The target was a transposase from Streptosporangiaceae, possibly just one domain of it.

Target (residues cited without a prefix): MVTWHGPDGIQIDAITLDQRAVLKITQQINGRTYTLGYCRHPREVAVYVDLADLVEVIPFPQGHRLASRPS

Starting antibody Fv (heavy chain H: and light chain L:, each numbered sequentially): VH: EVQLVQSGPELKKPGASVKVSCKASGYSSTLGAINWVRQAPGQGLEWMGWIRSYDSEPTYADDFKGRFVFSLDTSVSTAYLQISSLKAEDTAVYYCERGRVLTNWGQGTLVTVSS VL: DIQVTQSPSSLSASVGDRVTITCITSTDVFYILNWYQQKPGKVPKLLISGAKNLRPGVPSRFSGSGSGTDFTLTISSLQPEDVATYYCLQDDAYPPTFGQGTKVEIK

All structures and outcomes here were computed, and none was tested by experiment.

## Round 1: CDR-L1

With L:isoleucine 32 changed to asparagine, the variant looked like a better predicted binder than the starting design. Isoleucine had simply rested against Tyr38. Asparagine kept that contact and added a hydrogen bond to the Tyr38 backbone, suggesting that this strand offered a polar group that a hydrocarbon could not use. Although L:Ser49 lost its bond to the Leu36 backbone, the variant became the parent.

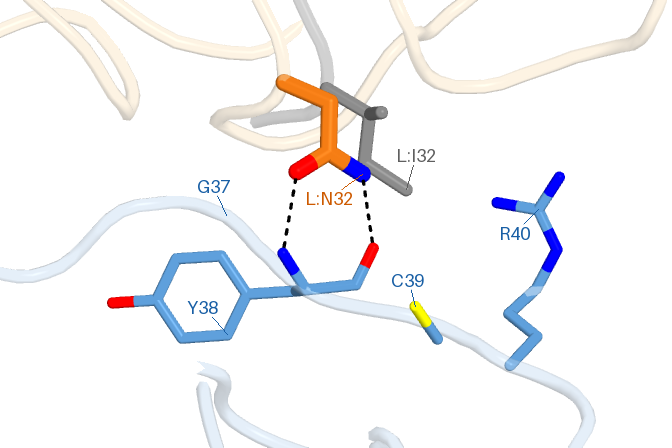
L:Isoleucine 32 to asparagine near Tyr38, with the old side chain gray, the new one orange and target residues blue. These views use one predicted model apiece and draw its polar contacts as dashes; only those that persist from model to model count as bonds in the text.

## Round 2: light framework

Mutating L:serine 49 to valine reduced predicted target engagement. In the parent, serine hydrogen-bonded to the Thr35 backbone and touched Leu36. Valine touched both residues but had no hydroxyl for the bond, and the pose shifted, costing L:Arg55 its bond to Gln27. A small polar side chain seemed to suit this spot, so serine stayed.

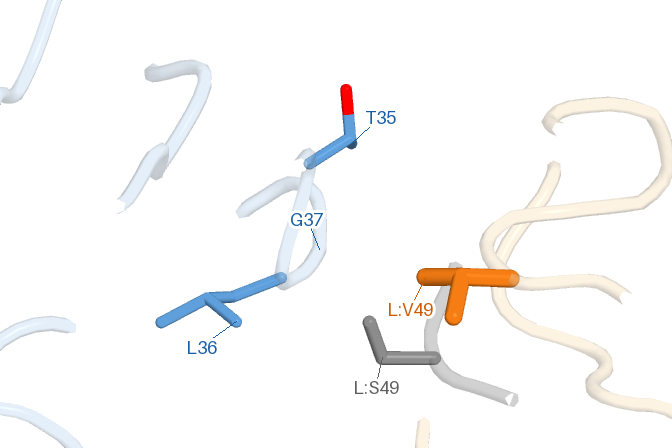
L:Serine 49 to valine, beside Thr35 and Leu36.

## Round 3: CDR-H3 and CDR-L2

Together, H:arginine 100 to tryptophan and L:leucine 54 to methionine were predicted to leave complex formation about the same. Arginine had only grazed Val47, whereas tryptophan lay against Ile10, Ile25, Leu36, Val45, Tyr48 and Val49. Methionine, like leucine, merely brushed Tyr34. The contacts did not explain why so much hydrophobic packing brought no gain, and neither mutation was kept.

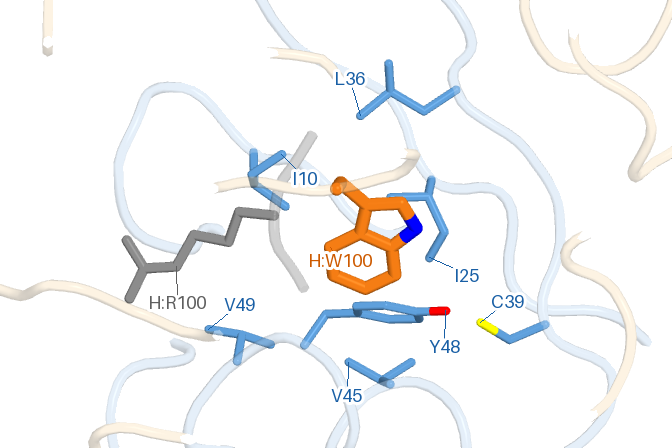
H:Arginine 100 to tryptophan, among Ile10, Leu36, Val45 and Tyr48.

## Round 4: CDR-H3

After H:glycine 99 to leucine, the modelled grip was no tighter or looser than before. Glycine had sat at the fringe of Val47 and Tyr48, and leucine leaned on Tyr48. There appeared to be room for a side chain but little reward for it. The parent stood.

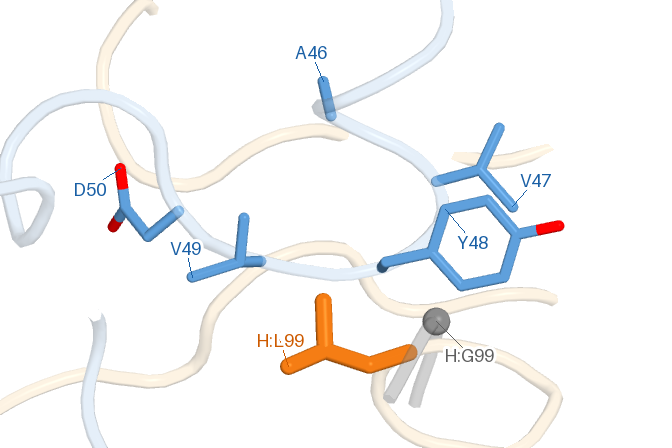
H:Glycine 99 to leucine, near Val47 and Tyr48.

## Round 5: CDR-L1 and light framework

Combining L:tyrosine 31 to phenylalanine with L:serine 49 to histidine gave a far looser predicted complex. Tyrosine had contacted Leu17, Asp18 and Tyr38 and hydrogen-bonded to Asp18, while serine had bonded to the Thr35 backbone. The variant could not be placed reliably, so its contacts were unknown. Losing the tyrosine hydroxyl or crowding the strand with histidine could have been responsible, and both mutations were discarded.

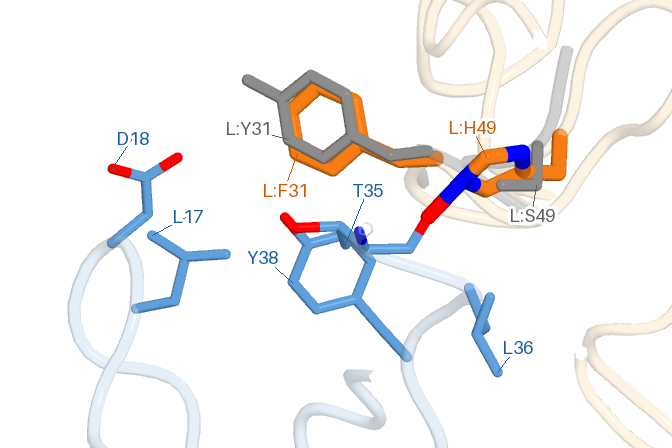
L:Tyrosine 31 to phenylalanine and L:serine 49 to histidine, with Leu17, Asp18, Thr35 and Tyr38.

## Round 6: CDR-L2 and CDR-L3

What L:glycine 50 to lysine and L:aspartate 91 to glutamate did to predicted binding was to reduce it sharply. Glycine had lain just within reach of Thr35 and Leu36, and aspartate of Tyr48. Again no dependable pose emerged. Both replacements were longer and may have lacked room, but their effects could not be separated. Neither was retained.

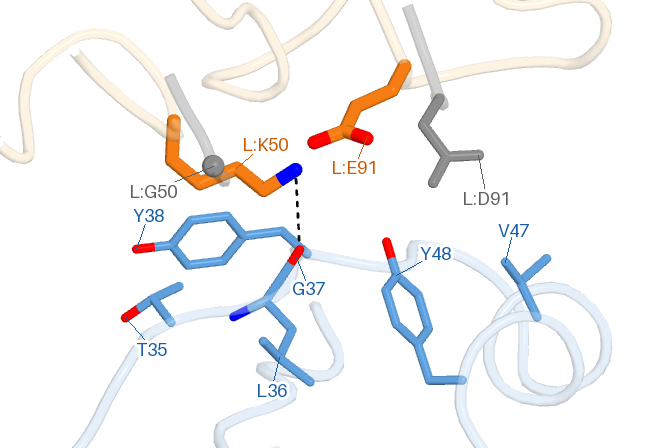
L:Glycine 50 to lysine and L:aspartate 91 to glutamate, with Thr35, Leu36 and Tyr48.

## Round 7: CDR-L1 and CDR-L3

The variant with L:asparagine 32 to leucine and L:aspartate 92 to serine looked like a worse predicted binder than the parent. Leucine touched Tyr38 and Arg40 but gave up the bond to the Tyr38 backbone, and uncharged serine forfeited the salt bridge to Arg40. The result agreed with the preference for asparagine in round 1, though either loss could have mattered. The pair was dropped.

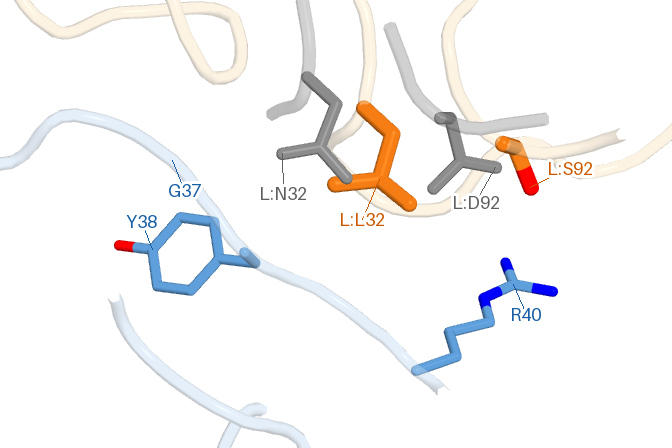
L:Asparagine 32 to leucine and L:aspartate 92 to serine, near Tyr38 and Arg40.

## Round 8: CDR-H3

With H:leucine 102 changed to glutamate, predicted engagement was comparable to the parent's. The side chain traded contact with Ile10 for Ile29, and neighboring H:Val101 left Leu36. The position apparently tolerated a charge, but the parent was unchanged.

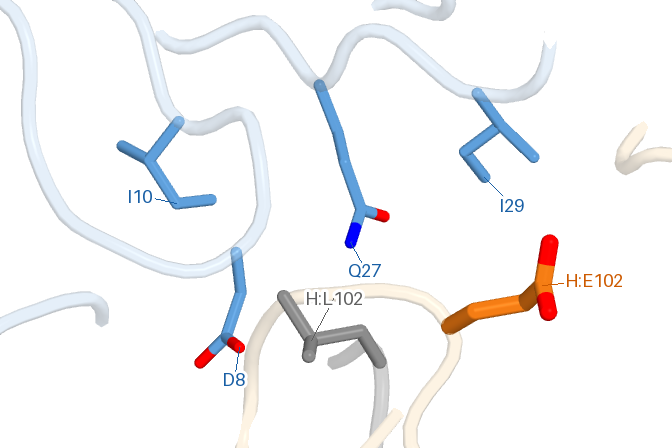
H:Leucine 102 to glutamate, with Ile10, Gln27 and Ile29.

## Round 9: CDR-L2 and CDR-L3

The pairing of L:asparagine 53 to aspartate and L:proline 96 to tyrosine was predicted to favor complex formation. Asparagine had only leaned on Thr35, whereas aspartate also hydrogen-bonded to its side chain and backbone, as a carboxylate is well suited to do. Tyrosine skimmed Val47, where proline had made no lasting contact. Aspartate offered the clearer explanation but was not tested alone. Both entered the parent.

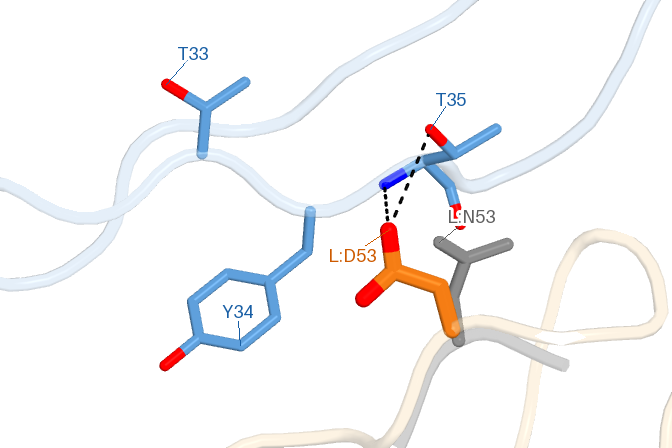
L:Asparagine 53 to aspartate, beside Thr35.

## Round 10: CDR-H1 and CDR-H3

With H:leucine 31 to asparagine and H:leucine 102 to glutamate, the modelled grip was tighter than before. Neither leucine had held a steady contact in this parent. Asparagine settled against the Val49 and Asp50 loop, hydrogen-bonding to the Asp50 backbone and to Asp53. Glutamate bonded to Gln27 and touched Ile29. Elsewhere, H:Ala33 paired backbone to backbone with Val47, and H:Arg100 formed a salt bridge with Asp8.

Glutamate alone had been neutral in round 8, which pointed toward asparagine, although the parent had since changed. Both were carried forward.

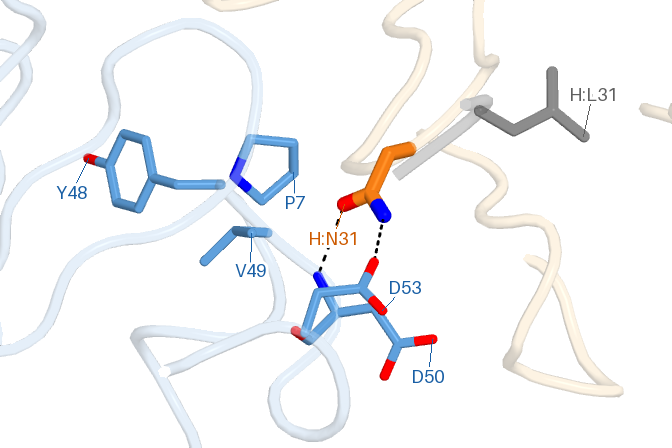
H:Leucine 31 to asparagine, near Val49, Asp50 and Asp53.

## Round 11: CDR-L2

Making L:aspartate 53 to asparagine along with L:arginine 55 to glutamine gave a complex predicted to be looser than the parent's. Asparagine still touched Thr35 but lost both of aspartate's hydrogen bonds, while glutamine preserved arginine's bond to the Thr35 backbone. That implicated position 53, though losing arginine's charge might also have counted. Neither was kept.

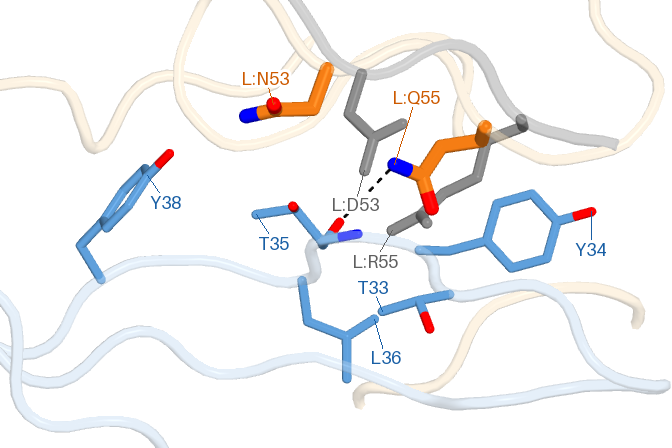
L:Aspartate 53 to asparagine and L:arginine 55 to glutamine, around Thr35.

## Round 12: CDR-L2

The effect of L:aspartate 53 to asparagine with L:arginine 55 to valine was to reduce predicted binding. Asparagine again lost aspartate's bonds to Thr35, and valine, unable to replace arginine's bond, made no stable contact. This fitted a need for polar partners along that strand without isolating either position. The parent stood.

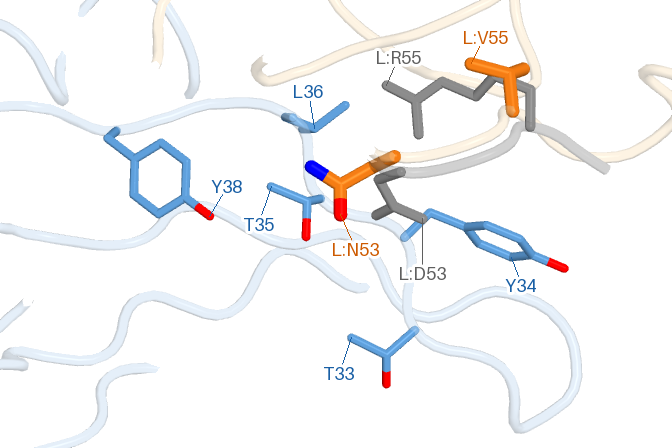
L:Aspartate 53 to asparagine and L:arginine 55 to valine, near Tyr34 and Thr35.

## Round 13: CDR-H1 and CDR-H2

The variant with H:tyrosine 27 to leucine and H:proline 58 to threonine looked like a better predicted binder than the parent. Neither position steadily touched the target before or after, so direct contacts offered no explanation. However, H:Arg52 gained a bond to the Arg43 backbone, despite their like charges, and the H:Tyr54 backbone bonded to Asp50, while H:Arg98 lost a salt bridge to Asp8. The loops may have settled differently. Both mutations were adopted.

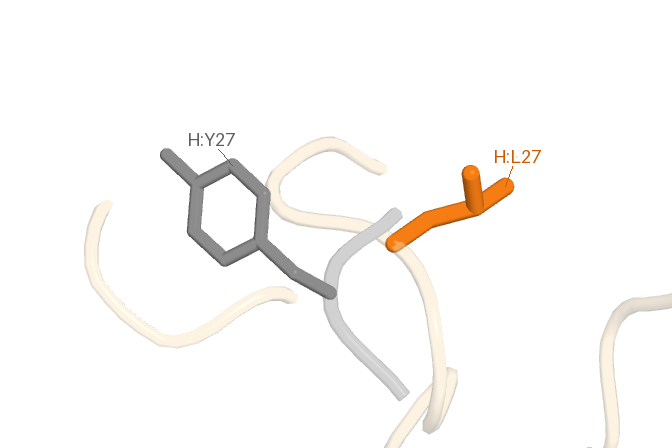
H:Tyrosine 27 to leucine, with no target residue close enough to draw.

## Round 14: CDR-H2 and CDR-H3

Changing H:tyrosine 54 to glutamate and H:arginine 100 to glycine lowered predicted engagement. Tyrosine had covered Ala46, Asp50 and Leu51. Glutamate bonded to the Leu51 backbone but lost Ala46 and put a negative charge beside Asp50. Glycine surrendered arginine's salt bridge to Asp8, contact with Ile10 and bond to the Tyr48 backbone. Repulsion, lost contacts or both could have explained the decline, and the pair was discarded.

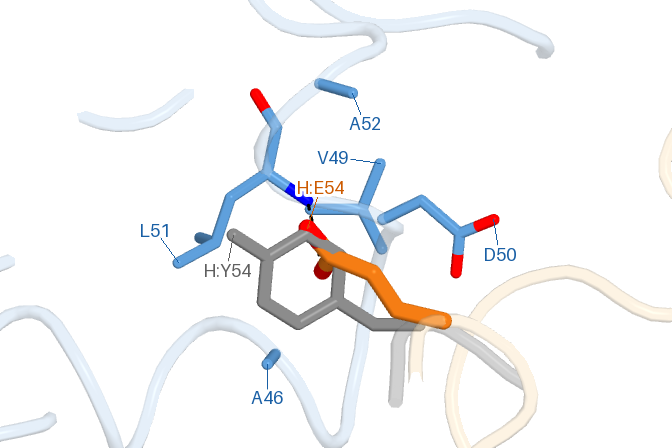
H:Tyrosine 54 to glutamate, near Ala46, Asp50 and Leu51.

## Round 15: CDR-L1

Mutating L:phenylalanine 30 to tyrosine was predicted to disfavor complex formation. Both rings nestled against Leu17, Arg20, Val22 and Tyr38, and tyrosine even added a hydrogen bond to the Leu17 backbone. The contacts alone did not explain the loss; perhaps stripping water from the hydroxyl in this largely hydrophobic patch cost more than the bond returned. Phenylalanine stayed.

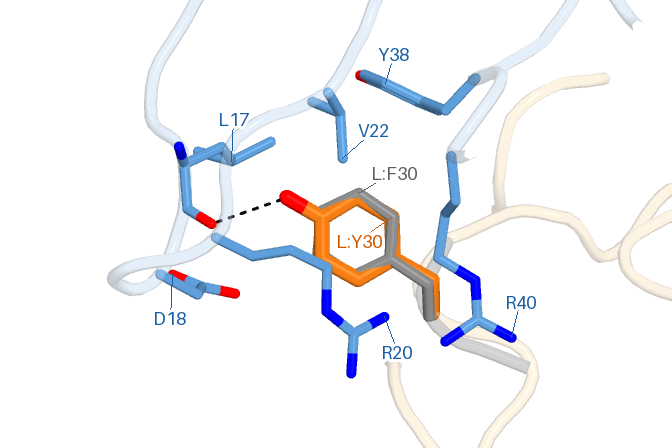
L:Phenylalanine 30 to tyrosine, among Leu17, Arg20, Val22 and Tyr38.

## Round 16: CDR-H1 and CDR-L2

With H:asparagine 31 to leucine and L:arginine 55 to phenylalanine, the modelled grip was looser than before. Leucine lost asparagine's hold on Val49, Asp50 and Asp53, and H:Ala33 let go of the Val47 backbone. Phenylalanine only skirted Tyr34, Thr35 and Leu36, without arginine's hydrogen bond. Either loss of a polar anchor could have been costly, and neither mutation was kept.

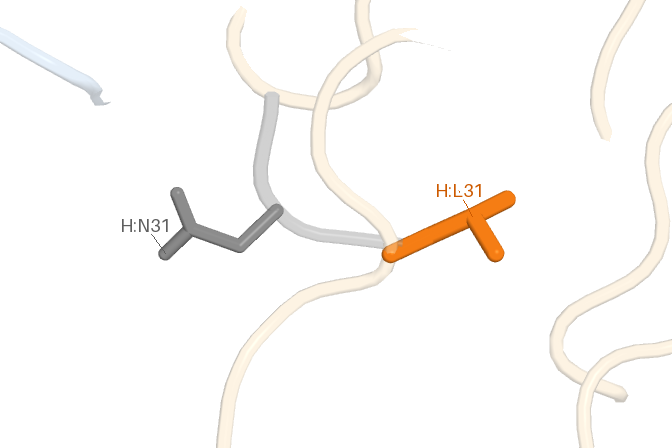
H:Asparagine 31 to leucine, with the old binder laid onto the new pose and no target residue close enough to draw.

## What the target favored

The best design came from round 13. It differed from the start at H:Leu27, H:Asn31, H:Thr58, H:Glu102, L:Asn32, L:Asp53 and L:Tyr96, and was predicted to bind far better, with a confidently modelled interface.

Final design: VH: EVQLVQSGPELKKPGASVKVSCKASGLSSTNGAINWVRQAPGQGLEWMGWIRSYDSETTYADDFKGRFVFSLDTSVSTAYLQISSLKAEDTAVYYCERGRVETNWGQGTLVTVSS VL: DIQVTQSPSSLSASVGDRVTITCITSTDVFYNLNWYQQKPGKVPKLLISGAKDLRPGVPSRFSGSGSGTDFTLTISSLQPEDVATYYCLQDDAYPYTFGQGTKVEIK

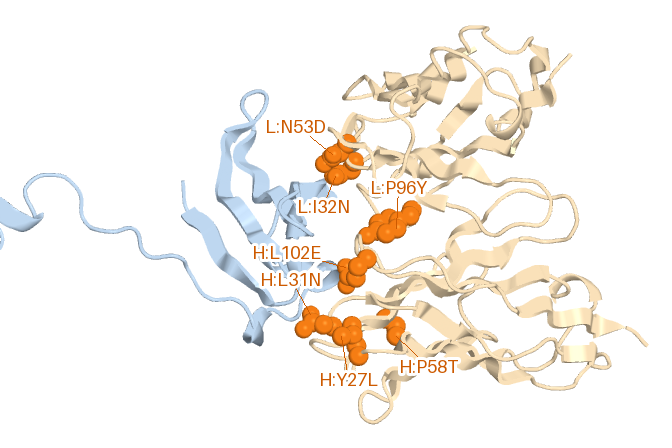
The whole final complex, with the target pale blue, the binder pale orange and side chains that differ from the start as orange spheres.

On the light chain, the predictions favored polar side chains that reached the target's strand backbone: L:Asn32 at Tyr38, and L:Ser49, L:Asp53 and L:Arg55 at Thr35. Beside them, L:Phe30 supplied a nonpolar ring for Leu17 and Val22, and L:Tyr31 a hydroxyl for Asp18. The acidic L:Asp28 and L:Asp92 paired with Arg20 and Arg40.

On the heavy chain, they favored hydrogen-bonding side chains around Asp50 and Asp53, supplied by H:Asn31 and H:Ser53, with aromatic H:Trp50 and H:Tyr54 against Val47 and Leu51. H:Asp55 and H:Glu57 met Arg43, and H:Arg100 met Asp8. Several of these residues were never varied, and others changed only in pairs, so their individual importance remained uncertain.

The predictions argued against replacing polar anchors with hydrophobic residues or adding a hydroxyl at L:30. Less certainly, they disfavored bulk at L:49, L:50 or L:91 and an acid at H:54. Extra hydrophobic packing in CDR-H3 brought no predicted gain.